Q: A phenylalanine on a target helix sits in the middle of this site, ringed by binder side chains. The target is a MarR family DNA-binding transcriptional regulator from Sphingobacteriaceae, possibly just one domain of it.

Target sequence: MKDTHLASSLRNVTSKLFKRLRQQINTIDNLSITEISTLSNLYNHQPLFPSQMAEMVKIKAQSMSQIINKLEEANLILKTPSETDKRKVSVSLSGFGKEMVDKTRFERDEWLNEAIEHHLSVADKKLLQEAVALMEKLAEYK

Starting minibinder: SRIERRAREFARRLRGLSPERRLYGLIILLYFLIEAEEARENGEEEEVADELEVEEEVFFFLYGPQ

A model of the two together, with the target as the first chain:
Amino acid sequence: MKDTHLASSLRNVTSKLFKRLRQQINTIDNLSITEISTLSNLYNHQPLFPSQMAEMVKIKAQSMSQIINKLEEANLILKTPSETDKRKVSVSLSGFGKEMVDKTRFERDEWLNEAIEHHLSVADKKLLQEAVALMEKLAEYK
Amino acid sequence: SRIERRAREFARRLRGLSPERRLYGLIILLYFLIEAEEARENGEEEEVADELEVEEEVFFFLYGPQ
Repeated sequence: MKDTHLASSLRNVTSKLFKRLRQQINTIDNLSITEISTLSNLYNHQPLFPSQMAEMVKIKAQSMSQIINKLEEANLILKTPSETDKRKVSVSLSGFGKEMVDKTRFERDEWLNEAIEHHLSVADKKLLQEAVALMEKLAEYK
Repeated sequence: SRIERRAREFARRLRGLSPERRLYGLIILLYFLIEAEEARENGEEEEVADELEVEEEVFFFLYGPQ
């Protein structure tokens, strides 16, 4: 028999965990996932124009302008006039910005690991390990 | 769908990570696979696929092999 209660429970729990884990990823000055993605694109591809930055994270130019202002206010990025067109600005990480990104990638705040260690018994951890294998099957199912 | 195709690729990349990081990534994947049905009904598949792509990029930037 199909267990529709299980599917509903899985949806609810997955959504709660996702939102909680998303909060833990925001370790650089309380930045959103899109703001962190912006920093990662600068880390890998700087210098970039704001239009390129907006395209890479798939948001509108107005939204990227707000992100750039926030990141500049936090001293994470620098704007530099273009050598060939002084009306255009290019964006790069500041020295502080690069240092913060490096620190975040090296240091990880793993709330989930702490929760597992402090709140789950040995038997619970074993059961959770078995459940992870099932989650992988679900994630790969067509 | 594009969401499902992106999710399968994400899942394959997770296999190279520690168990803790795989669980982290699987929670993200399942969330977006569940969202895929609602996105299809609401005509938001491309927006949700874009969101998943950003989530994948940040996840591997932070937690992927370096």

How do they meet?

A: That residue is target F18, and binder helices 2 and 3 both lie against it. All the structures and outcomes here are computed predictions, untested by experiment. Each round makes substitutions in the parent, the best binder so far, and is judged against it.

Q: Binder L30, in helix 2, rests on target M135, L138 and A139, and V58, in helix 3, on target I33 and S37. Can I order L30Y/V58I without worrying about losing binding?

A: No, predicted binding drops, so the parent stays. The variant has no reliable placement on the target. Either larger side chain might crowd its neighbours.

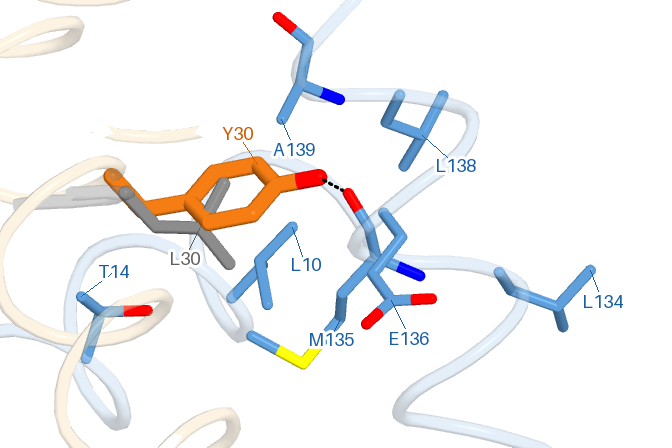
L30Y near target M135, L138 and A139, with the old side chain gray, the new one orange and target residues blue. Throughout, dashed lines are the polar contacts of just the one model drawn; some don't hold up in repeat predictions, and the text doesn't count them.

Q: Binder L33, in helix 2, touches target A139. In helix 3, E53 forms a salt bridge with target K58 and L62 meets target I25. Would you expect L33I/E53D/L62K to destabilise the complex?

A: Yes, it is predicted to be less stable. I33 keeps its contact, but the shorter D53 hardly reaches target K58, and K62 leaves target I25 to graze T104, R105 and E107. Giving up both a salt bridge and a hydrophobic contact plausibly explains it.

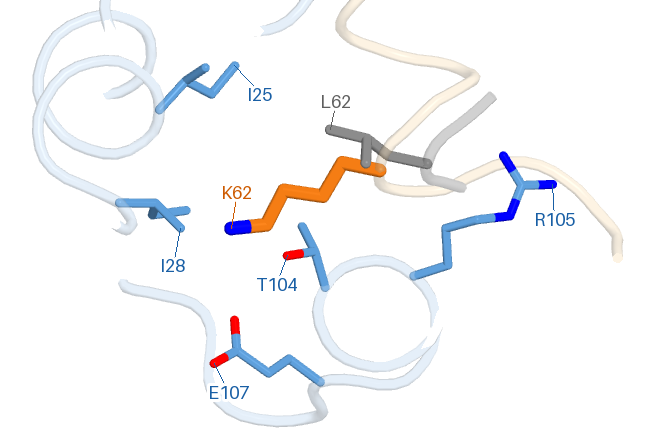
L62K with target I25, T104, R105 and E107.

Q: Binder I34, in helix 2, lies against target R11 and T14, and D50, in helix 3, against target K58. What is the net effect of I34M/D50M?

A: A net loss in predicted binding. No dependable structure emerges to explain it, though removing an acid beside a lysine may contribute.

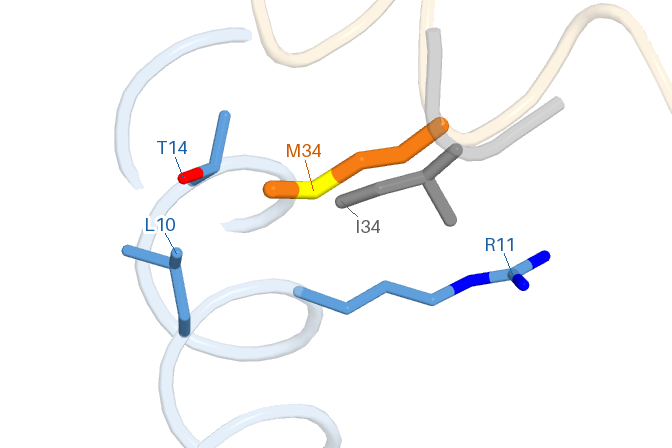
I34M with target L10, R11 and T14.

Q: Binder R21, in helix 2, is near the similarly charged target R108, while Y63, in helix 3, contacts target I25 and R108. Hypothetically, would R21L/Y63E make binding worse or better?

A: Worse, as modelled. L21 finds no steady partner, E63 only brushes target R108 and D109, and binder L23 loses target L112. Losing the aromatic packing may outweigh any relief of repulsion.

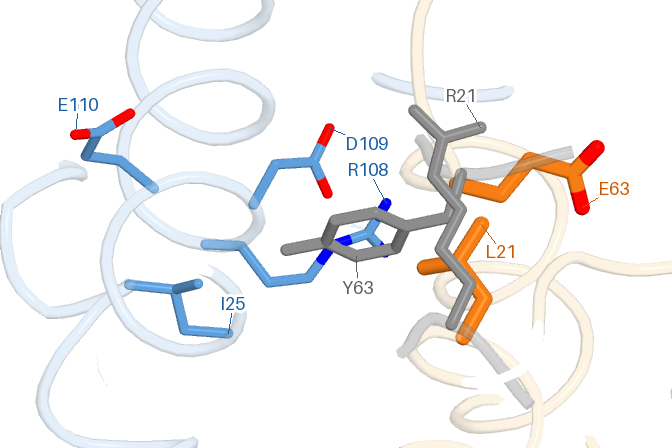
R21L/Y63E with target I25, R108 and D109.

Q: Early in helix 2, binder P19 has no steady contact and E20 touches target N113. In short, what is the expected effect of P19L/E20D?

A: It is expected to enhance binding, and this becomes the parent. L19 settles against target Q129 and V132, while D20 only skims target L112, N113 and I116. Binder R8 also gains target E140, and binder V54 gains target I33. The leucine probably extends the hydrophobic face, though neither substitution is tested alone.

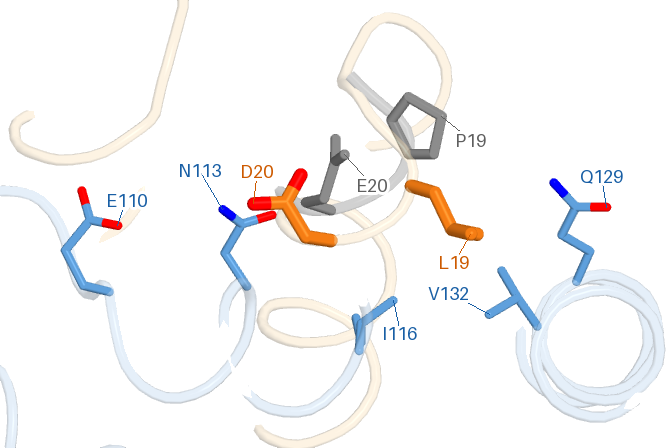
P19L/E20D with target N113, I116, Q129 and V132.

Q: Binder E55, in helix 3, forms a salt bridge with target R22 and touches target I33. Q66, in the binder's tail, hydrogen-bonds to target R105. Does E55F/Q66Y make a better or worse binder?

A: A worse one, by prediction. F55 lies against target F18, R22 and I33, but Y66 scarcely meets target R105, and binder Y31 loses target S15. The added packing apparently fails to repay the lost polar interactions.

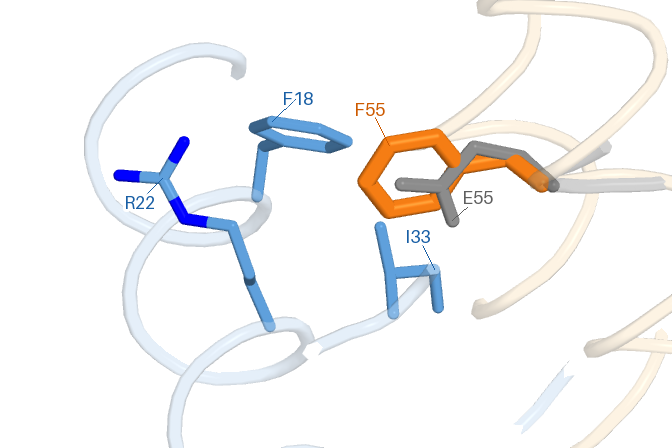
E55F with target F18, R22 and I33.

Q: In helix 1, binder R2 sits near the positive target K58, and A11 grazes target A139 and E140. Is R2V/A11G safe to order?

A: Yes, binding is predicted to hold about steady, though the parent is kept. Neither new residue has a lasting target contact, which suggests these positions are peripheral.

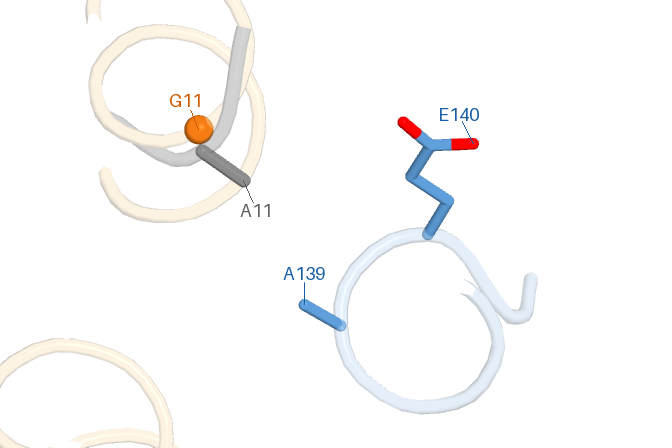
A11G with target A139 and E140.

Q: Binder R8, in helix 1, touches target E140. F61, in helix 3, nestles among target S40, Y43, V101 and R105, with a backbone hydrogen bond to that arginine. Would R8N/F61Q destabilise the complex?

A: Yes, that is the prediction. N8 only brushes target A139 and E140. Q61 keeps target S40 and hydrogen-bonds to target N41, but loses the ring's other partners. A flexible amide probably fills this pocket less well.

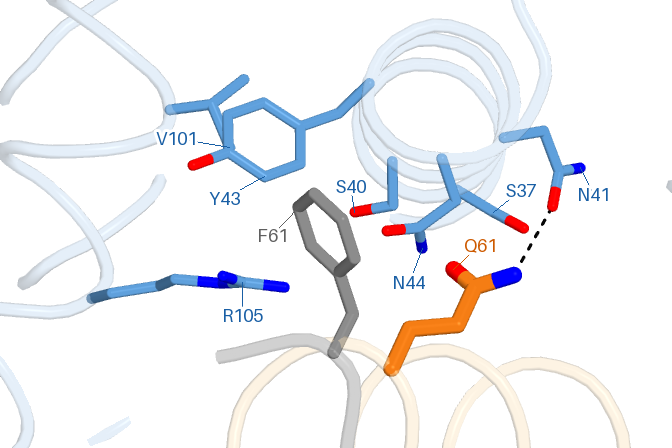
F61Q with target S40, N41, Y43, V101 and R105.

Q: Binder R40, in helix 2, has no steady contact. In helix 3, E57 skims target S37 and M56, and V58 rests on target I33, I36 and S37. What is the net effect of R40E/E57N/V58I?

A: A computed loss in binding. E40 stays unengaged, N57 grazes target S37, and I58 shifts to target I25 and I36. Binder V54 and E55 also lose target I33, so the extra bulk at 58 may displace the helix.

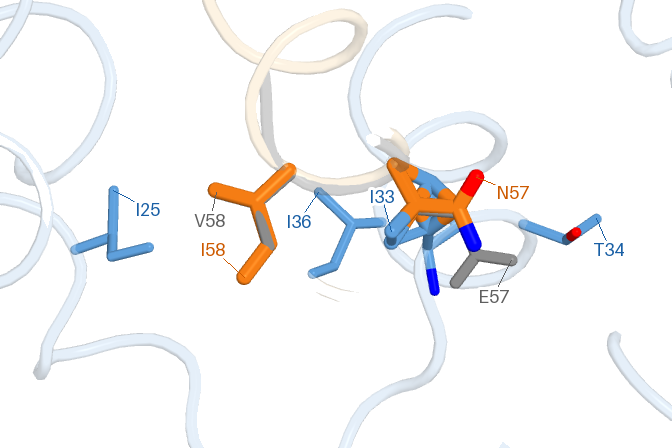
E57N/V58I with target I25, I33 and I36, the old binder laid onto the new pose.

Q: Binder D20 lightly touches target L112, N113 and I116, and Q66 still hydrogen-bonds to target R105. Would D20L/Q66Y bind worse or better?

A: Worse, in the predictions. L20 presses against target D109, L112, N113 and I116, and Y66 hydrogen-bonds to target R108, but binder L23 loses target L112. These contacts don't clearly explain the decline.

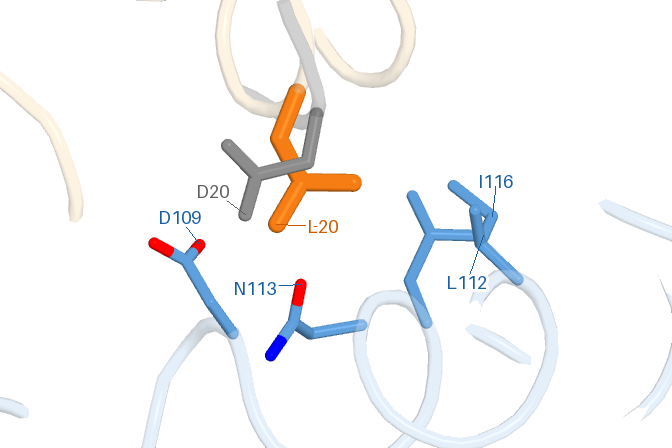
D20L with target D109, L112, N113 and I116.

Q: Binder R22, in helix 2, forms a salt bridge with target E136, and L62 touches target I25. What effect is expected from R22E/L62F?

A: Enhanced binding is expected, making this the new parent. F62 spans target I25, I36, T104 and R105, with a backbone hydrogen bond to target R108. E22 touches target V132 but sits near the like charge of target E136, which now pairs with binder R15. The ring plausibly fills space that leucine leaves empty, although the two effects can't be separated.

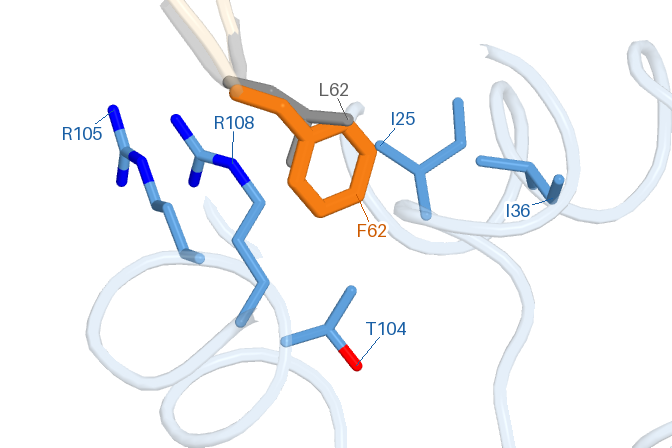
L62F with target I25, I36, T104, R105 and R108.

Q: Binder F62 now occupies that pocket, while E55 contacts target F18 and I33 and pairs with target R22. How do you assess E55D/F62A?

A: As a far worse binder in prediction, with no trustworthy bound arrangement. Alanine would leave the pocket mostly empty, and aspartate may be too short to keep the salt bridge.

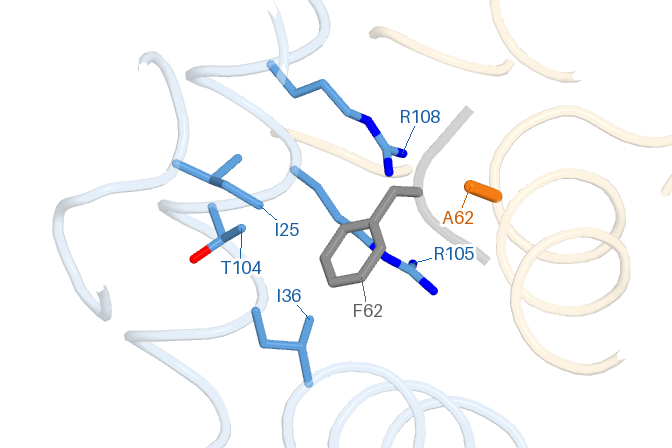
F62A with target I25, I36, T104, R105 and R108.

Q: Binder Y24, in helix 2, rests on target L21 and L112, and E55 has the same partners as before. Can I order Y24L/E55L without risking binding?

A: No, predicted binding falls sharply, and the binder can't be placed with confidence. Leucine at 55 cannot form a salt bridge with target R22, which may matter, but this round can't apportion the blame.

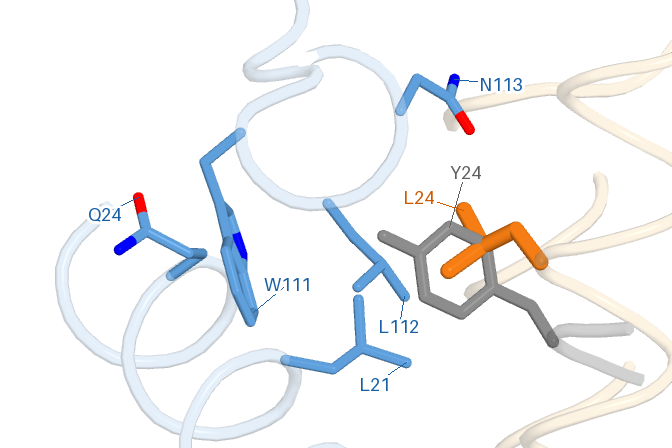
Y24L with target L21, Q24, W111 and L112.

Q: Binder D20 touches target L112 and N113, close to the acidic target E110. Binder V58 sits on target I33 and S37. Would you expect D20R/V58Y to destabilise the complex?

A: Yes, a large destabilisation is predicted, with no reliable structure. Tyrosine may be too big for position 58, which would fit the losses in both variants carrying isoleucine there. The arginine could also contribute.

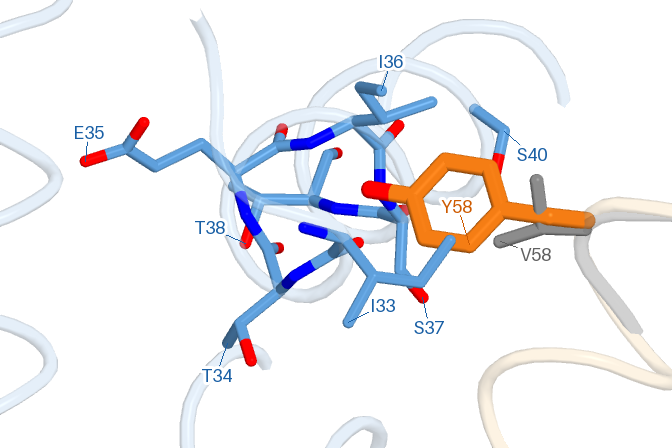
V58Y with target I33, I36 and S37, the variant laid onto the parent's pose.

Q: Binder A7, in helix 1, grazes target A139. Its loop residue R15 forms salt bridges with target E136 and E140, and I28, in helix 2, covers target F18 and L21. What is the net effect of A7Y/R15K/I28L?

A: A large loss in predicted binding. Y7 leans on target A139, but K15 has no steady partner, L28 keeps only target F18, and binder F32 loses that ring. Even conservative swaps alter reach and shape, and here they seem to cost both charge pairing and packing.

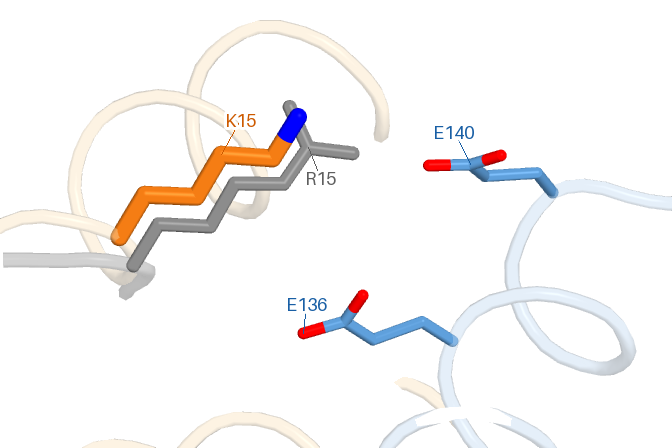
R15K with target E136 and E140.

Q: Along helix 2, binder D20 still meets target L112 and N113, Y24 meets target L21 and L112, and L26 meets target V132, M135 and E136. Hypothetically, is D20T/Y24L/L26R worse or better?

A: Better, as modelled, and it becomes the parent. T20 touches target D109 and L112 and hydrogen-bonds to target N113. L24 keeps the tyrosine's partners, and R26 lies along target M135 while forming a salt bridge with target E136. Binder R21 now pairs with target D109, and binder E38 with target R11, though binder R15 loses target E140.

Removing an acid and adding a base probably suits these acidic patches. Since Y24L is tolerated here, E55L looks the likelier cause of the Y24L/E55L loss.

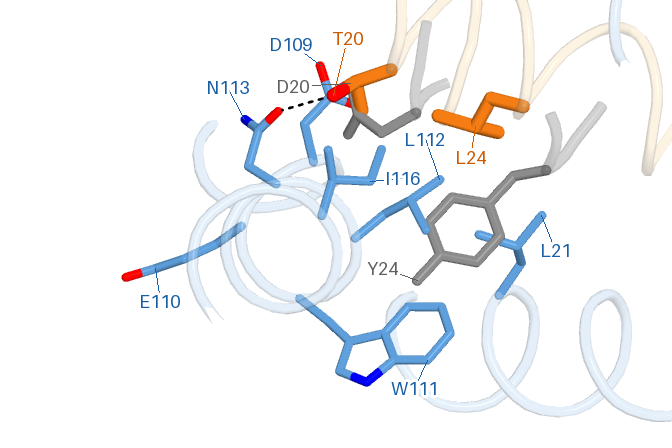
D20T/Y24L with target L21, D109, L112 and N113.

Q: Binder L24 and R26 have those contacts, and Y63 lies against target L21, I25 and R108, hydrogen-bonding to the backbone of that leucine. Briefly, what should I expect from L24F/R26V/Y63F?

A: Greatly diminished binding is expected, and no dependable pose emerges. V26 cannot form the salt bridge, and F63 lacks tyrosine's hydroxyl. Either could matter, as could the ring at 24, although earlier parents accommodate tyrosine there.

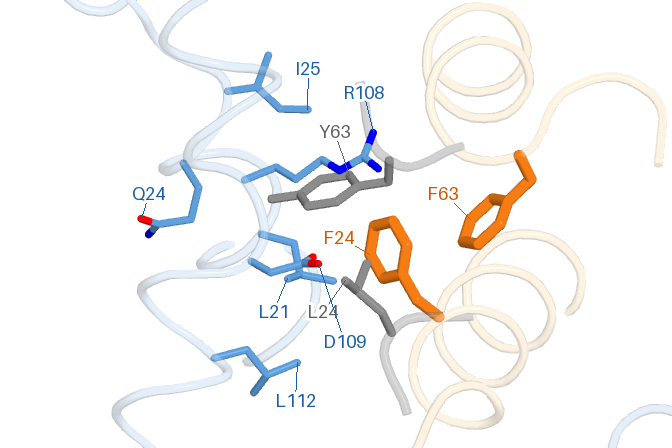
L24F/Y63F with target L21, I25, R108 and L112, the variant laid onto the parent's pose.

Q: Which design comes out best overall?

A: The one carrying P19L/E20T/R22E/Y24L/L26R/L62F relative to the start. It is predicted to bind far better than the starting design, and its interface is modelled with confidence.

Final sequence: SRIERRAREFARRLRGLSLTRELLGRIILLYFLIEAEEARENGEEEEVADELEVEEEVFFFFYGPQ

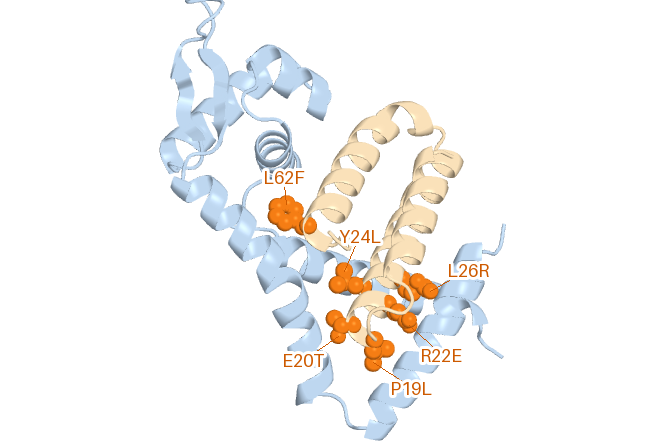
The whole final complex, with the target pale blue, the binder pale orange and side chains that differ from the start as orange spheres.

Q: So what does this target want from a binder?

A: The predictions favor two helices with closely fitting hydrophobic faces. Binder I27, I28, Y31, F32 and F59 surround target F18, while leucines at binder positions 19, 23 and 24 cover the surface around target L21, L112 and L128. Helix 3 does best with aromatics: F61 by target Y43 and V101, F62 between target I25, I36 and T104, and Y63 reaching the backbone of target L21.

Around that core, they favor complementary charges: binder R15 and R26 for target E136, binder R21 for target D109, binder E38 for target R11, and binder D50 and E53 for target K58. A small polar residue seems to suit binder position 20.

They argue against enlarging binder V58, putting small or charged residues or an amide in place of the rings at 61 to 63, and replacing binder E55 or R15, even with the same charge. Because every round combines substitutions, these preferences for individual positions remain inferences.